Biochemist: The target is a bacterial BrnT family toxin: MFKFEWDDQKAASNLRKHGVSFDEAVSVFGDAMALTFADTDHTEVEDRSRTYGMSNKARLLVVIHTERRNGTRIISARKATRYEKGIYKNG

The starting minibinder is: QKELSEEEYKKLEELAEKITKAIEKGDLKEFKKYFKLALEIVKGNELSKIYFRHKYKNKFRKKFGTEELREIFAQ

Predicted starting complex, target first:
Amino acid sequence: MFKFEWDDQKAASNLRKHGVSFDEAVSVFGDAMALTFADTDHTEVEDRSRTYGMSNKARLLVVIHTERRNGTRIISARKATRYEKGIYKNG
Amino acid sequence: QKELSEEEYKKLEELAEKITKAIEKGDLKEFKKYFKLALEIVKGNELSKIYFRHKYKNKFRKKFGTEELREIFAQ
Repeated sequence: MFKFEWDDQKAASNLRKHGVSFDEAVSVFGDAMALTFADTDHTEVEDRSRTYGMSNKARLLVVIHTERRNGTRIISARKATRYEKGIYKNG
Repeated sequence: QKELSEEEYKKLEELAEKITKAIEKGDLKEFKKYFKLALEIVKGNELSKIYFRHKYKNKFRKKFGTEELREIFAQ
């Protein structure tokens, strides 16, 4: 525990679909200025969070994750849209 | 990456609670003490270091503000 985790099949699918590895997604959480919000769009699933932050490849990402007891599970990651870049700059 | 022992996990759970309580009390000195101890335990595991910096970021920012956050959570 006390680390990031994910499903390897989801990580592979995310890389194919969005061009973002989950290793890169984890680097977003090292951004001191990253912003994390509750992601309340789907209440039938575990509580999900959404984080906007700069990756180690200098890309602004949106990372969907759940918070576990003393851990974080990565669900998906993608590049931020132009609108979402405004969220990061103004937050 | 170094795997954590069961004893290290137990210490981290205790520290995690103390860190949260320090933030809630607004006690920056206690936060820094316990946060440094937790980071020392996980220093051999980069993912765990990133996790601990992530875990407290929102609560810390809300209590102490962005300027303090930048100084303490800088990479």

All structures and outcomes here are model predictions, and none has been tested by experiment.

What happens with K57->W and R61->M in the binder's third helix?

Structural biologist: The modelled interaction gets much weaker. K57 hydrogen-bonds to the backbone of target F29 and D31, and R61 to that of target A34. Both substitutions remove a charged donor, but the variant has no reliable pose, and their effects can't be separated.

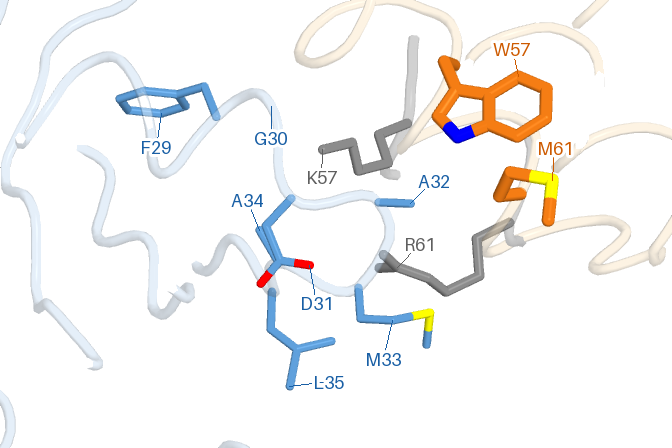
K57->W and R61->M overlaid on the parent's pose near target F29, D31 and A34, with old side chains gray, new ones orange and target residues blue. In every panel, a dashed line is a polar contact in that particular model; only those that persist from model to model count as bonds in the text.

Biochemist: And I50->F, in the same helix?

Structural biologist: Computed binding goes down. I50 rests against the target's hydrophobic F4, V26 and F29. A rigid ring may be too bulky there, though its placement is uncertain.

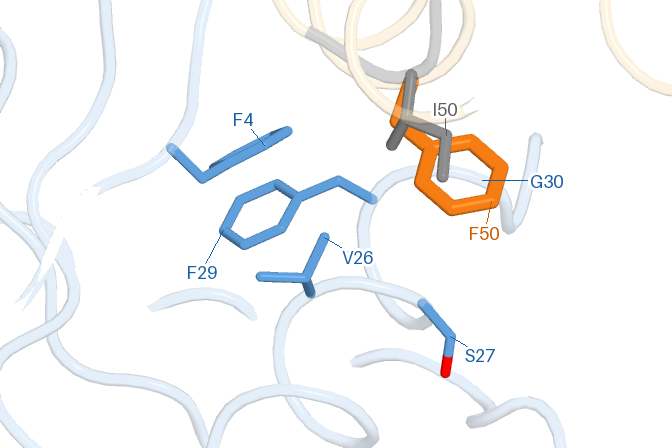
I50->F beside target F4, V26 and F29.

Biochemist: What about L4->H, in the binder's opening loop?

Structural biologist: It ranks lower. L4 has no consistent contact with the target and the variant can't be placed with confidence, so the contacts don't explain this.

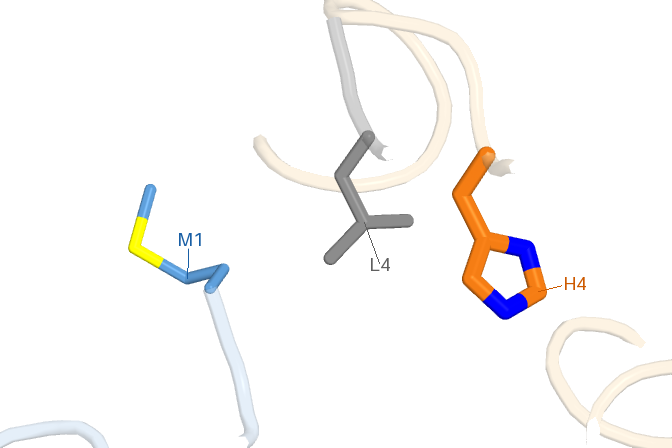
L4->H with target M1.

Biochemist: E13->R, in helix 1?

Structural biologist: A large predicted loss. E13 lies against target F2 and forms a salt bridge with target R69. The new arrangement is unclear, but reversing the charge plausibly turns attraction into repulsion.

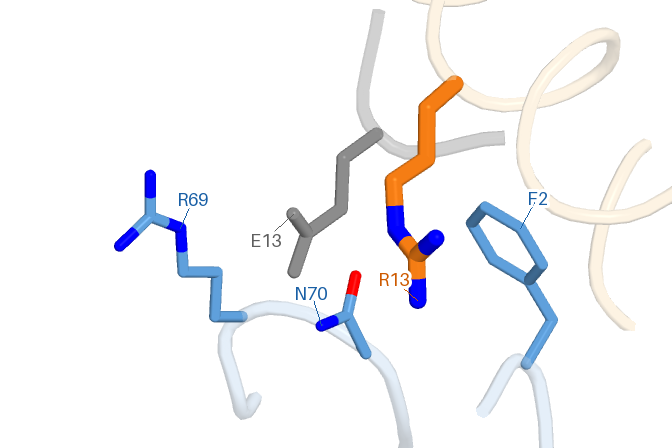
E13->R near target F2, R69 and N70.

Biochemist: How does Y51->Q fare in helix 3?

Structural biologist: It is expected to reduce affinity. Y51 nestles among target F2, K3, F4, N70, G71 and T72, hydrogen-bonding to the G71 backbone. No dependable pose emerges for glutamine, which probably can't replace the ring's broad surface.

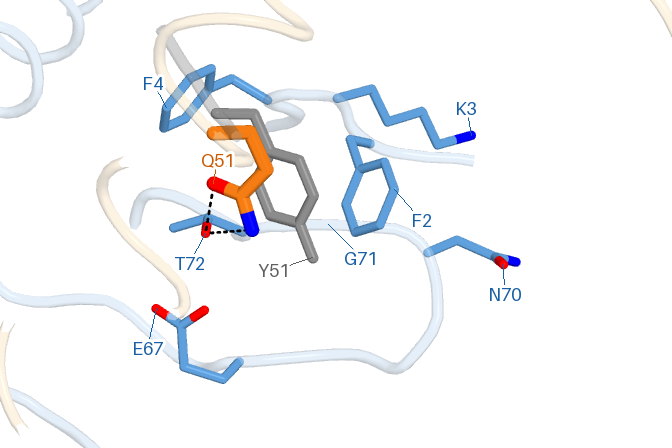
Y51->Q among target F2, F4 and G71.

Biochemist: What does K57->R do?

Structural biologist: Computed binding goes up, and this becomes the parent. Arginine keeps lysine's hydrogen bonds to the backbone of target F29 and D31 and adds one to A34. Its guanidinium group has several donors, which seems to suit these backbone carbonyls. Elsewhere, binder L69 gains contact with target M33, while binder S48 loses its hydrogen bond to target F2.

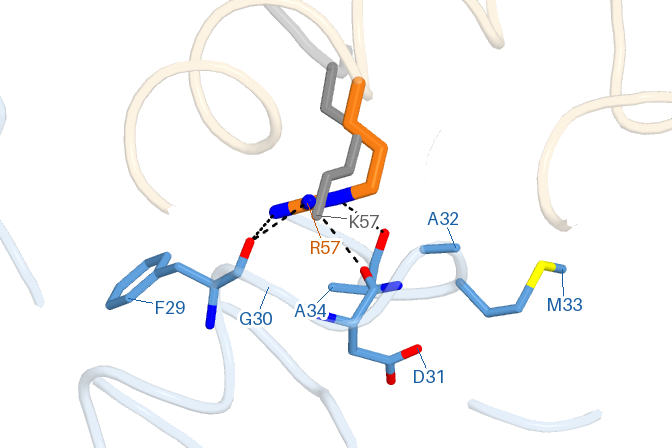
K57->R beside target F29, D31 and A34.

Biochemist: Then R57->V, with F73->T in helix 4?

Structural biologist: That ranks far lower. Valine's side chain can't donate arginine's hydrogen bonds, and threonine removes the ring that meets target A32. Either could matter, and the binding geometry is unresolved.

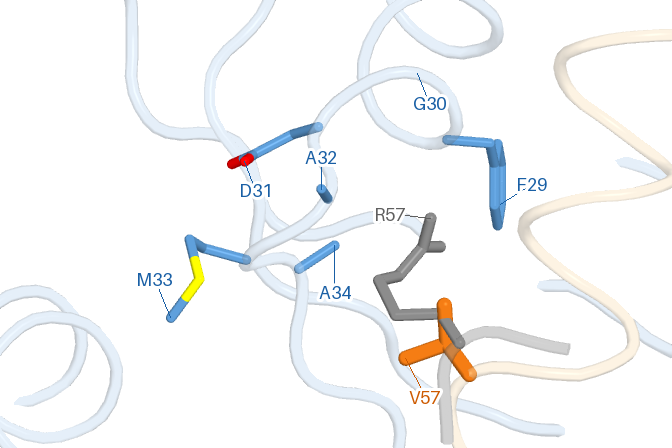
R57->V near target F29, D31 and A32.

Biochemist: And Y51->L?

Structural biologist: Computed binding drops sharply. Leucine still touches target F2, F4 and G71, and also K3, but binder I50 loses target V26 and binder R57 loses target A32. Taken with glutamine, this suggests that the aromatic shape matters beyond hydrophobicity alone.

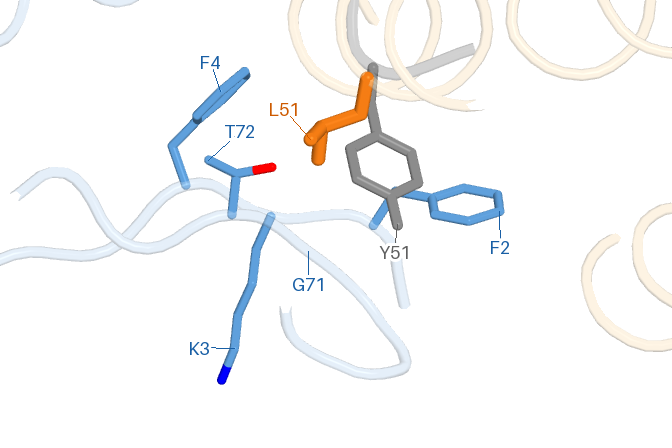
Y51->L among target F2, K3, F4 and G71.

Biochemist: What about L12->N, in helix 1?

Structural biologist: Predicted binding is essentially unchanged, and the parent stays. Both side chains touch target F2, so that contact apparently tolerates a polar residue.

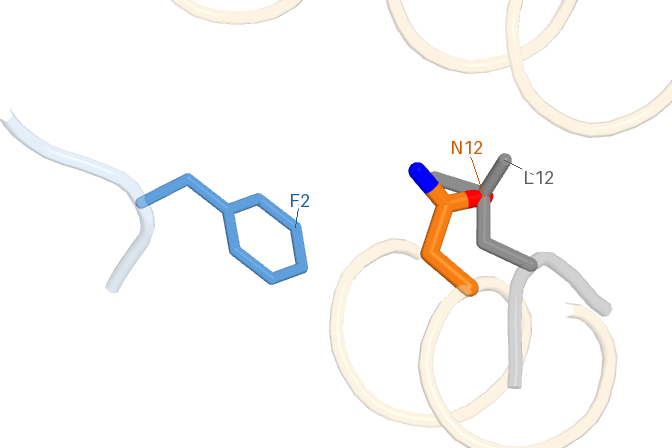
L12->N beside target F2.

Biochemist: E3->Y in the opening loop, plus N58->D in helix 3?

Structural biologist: The modelled interaction gets weaker. Neither residue at binder position 3 steadily engages the target. N58 hydrogen-bonds to the backbone of target T36; D58 still bonds to that residue, and binder H54 gains a bond to target T72. The new charge at 58 may be unfavorable, but neither substitution is isolated.

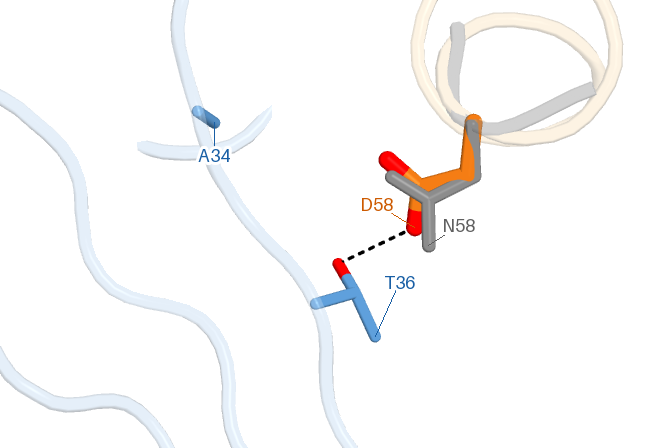
N58->D near target A34 and T36.

Biochemist: How about Y51->F with R57->A?

Structural biologist: Together they are expected to reduce affinity greatly. Phenylalanine keeps the ring that lies against target F2 and F4 but lacks the hydroxyl, while alanine gives up arginine's bonds to the target backbone. I suspect the latter, though the pair yields no trustworthy pose and can't settle it.

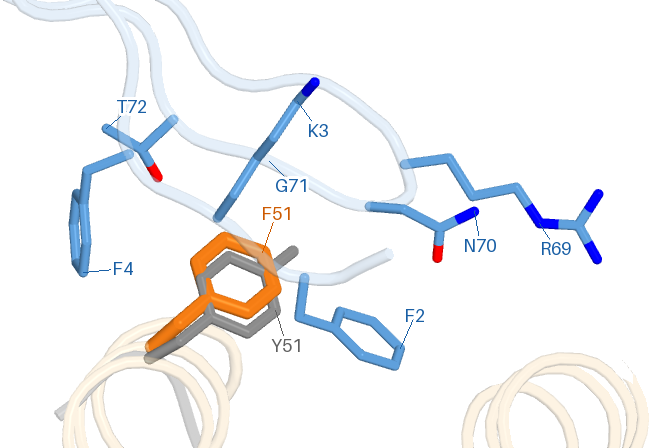
Y51->F among target F2, F4 and G71.

Biochemist: And R53->L, in helix 3?

Structural biologist: A predicted gain, carried forward alongside R57. Both arginine and leucine only graze target F29 and G30, so the contacts offer no explanation. Leucine may simply sit more comfortably beside that nonpolar surface.

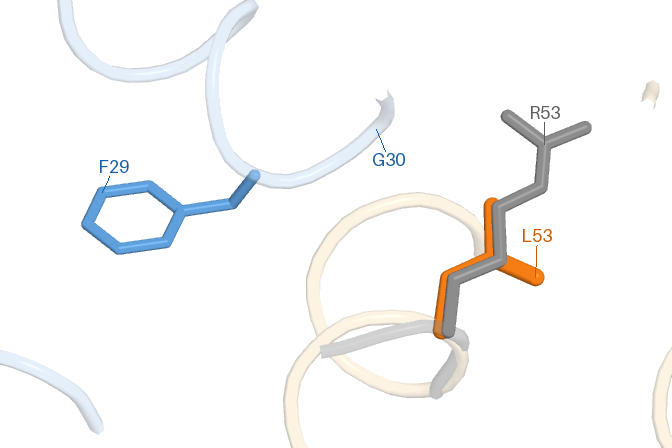
R53->L near target F29 and G30.

Biochemist: What does H54->V do, next door?

Structural biologist: It ranks far lower. H54 lies against target F29 and E67 and hydrogen-bonds to E67. The variant's pose is uncertain, but valine is shorter, can't make that bond and is less suited to a helix, any of which could contribute.

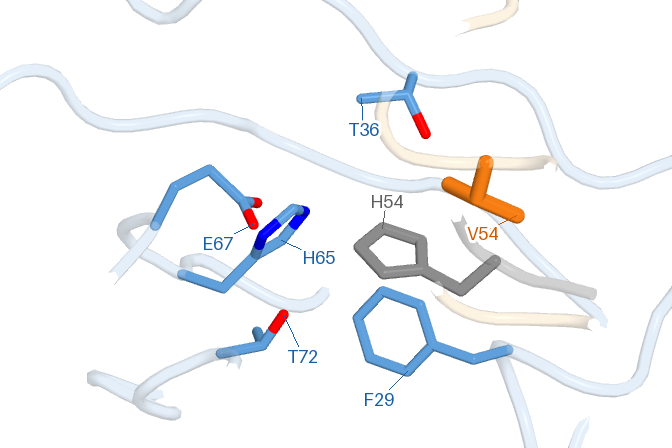
H54->V near target F29, E67 and T72.

Biochemist: And R57->W by itself?

Structural biologist: The modelled interaction weakens greatly. In this parent, R57 bonds to the backbone of target F29 and D31 and touches A32 and A34. Tryptophan gives no convincing pose; its bulky ring, with a single donor, probably can't reach those carbonyls as lysine and arginine do.

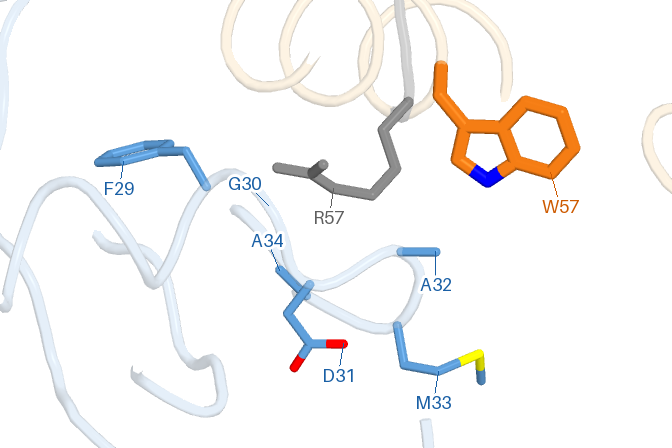
R57->W beside target F29, D31 and A34.

Biochemist: What about I50->L with N58->Q?

Structural biologist: The pair is expected to enhance affinity greatly and becomes the parent. L50 keeps target F4, V26 and F29 but leaves G30. Where N58 now only brushes target T36, the longer Q58 lies against L35 and T36 and hydrogen-bonds to the A34 backbone. Binder L47 also gains a main-chain hydrogen bond with target F4 and contact with W6, although binder H54 and R57 each lose some packing. The helix may seat better, but neither substitution can take sole credit.

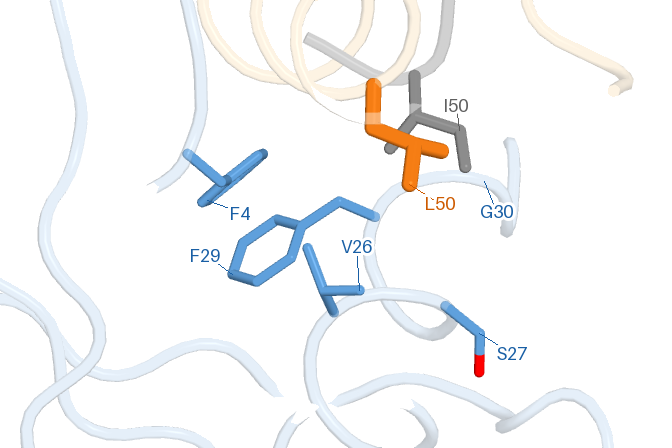
I50->L beside target F4, V26 and F29.

Biochemist: And E13->Q?

Structural biologist: Computed binding holds about level, so the parent keeps E13. Both residues touch target F2. The negative charge appears dispensable here, even though arginine fares poorly in the starting design.

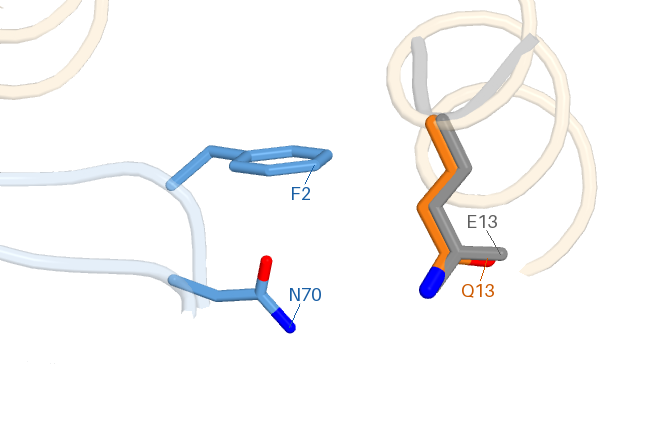
E13->Q near target F2 and N70.

Biochemist: Which design ranks highest overall?

Structural biologist: The one carrying I50->L, R53->L, K57->R and N58->Q, a large predicted gain over the start, with a confidently modelled interface: QKELSEEEYKKLEELAEKITKAIEKGDLKEFKKYFKLALEIVKGNELSKLYFLHKYRQKFRKKFGTEELREIFAQ

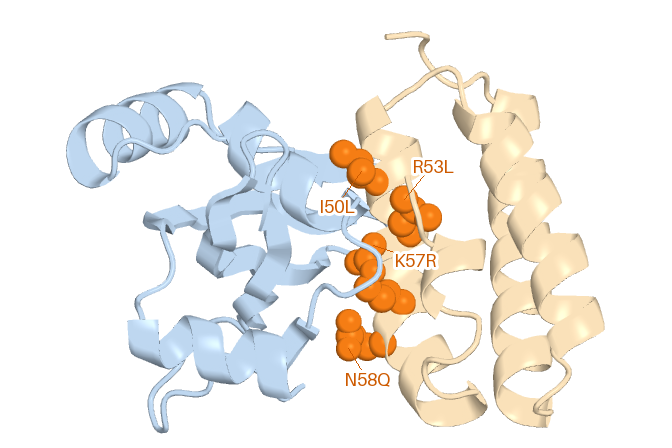
The final complex, with the target pale blue, the binder pale orange and side chains that differ from the start as orange spheres.

Biochemist: So what does this target want from a binder?

Structural biologist: The predictions favor an interface carried by helix 3, combining hydrophobic packing with hydrogen bonds. Binder L47, L50 and an aromatic Y51 together cover target F2, F4, W6, V26 and F29, with leucine preferred over arginine at the edge, position 53. Binder H54 supplies a hydrogen bond to target E67. Position 57 wants a long, charged donor, best of those tried being arginine, for the target backbone at F29 and D31. Glutamine at 58, favored together with L50, reaches target A34 through T36.

On the binder, the predictions argue against phenylalanine at 50, leucine or glutamine at 51, valine at 54, tryptophan at 57, arginine at 13 and, for unclear reasons, histidine at 4. Positions 12 and 13 each tolerate a neutral amide.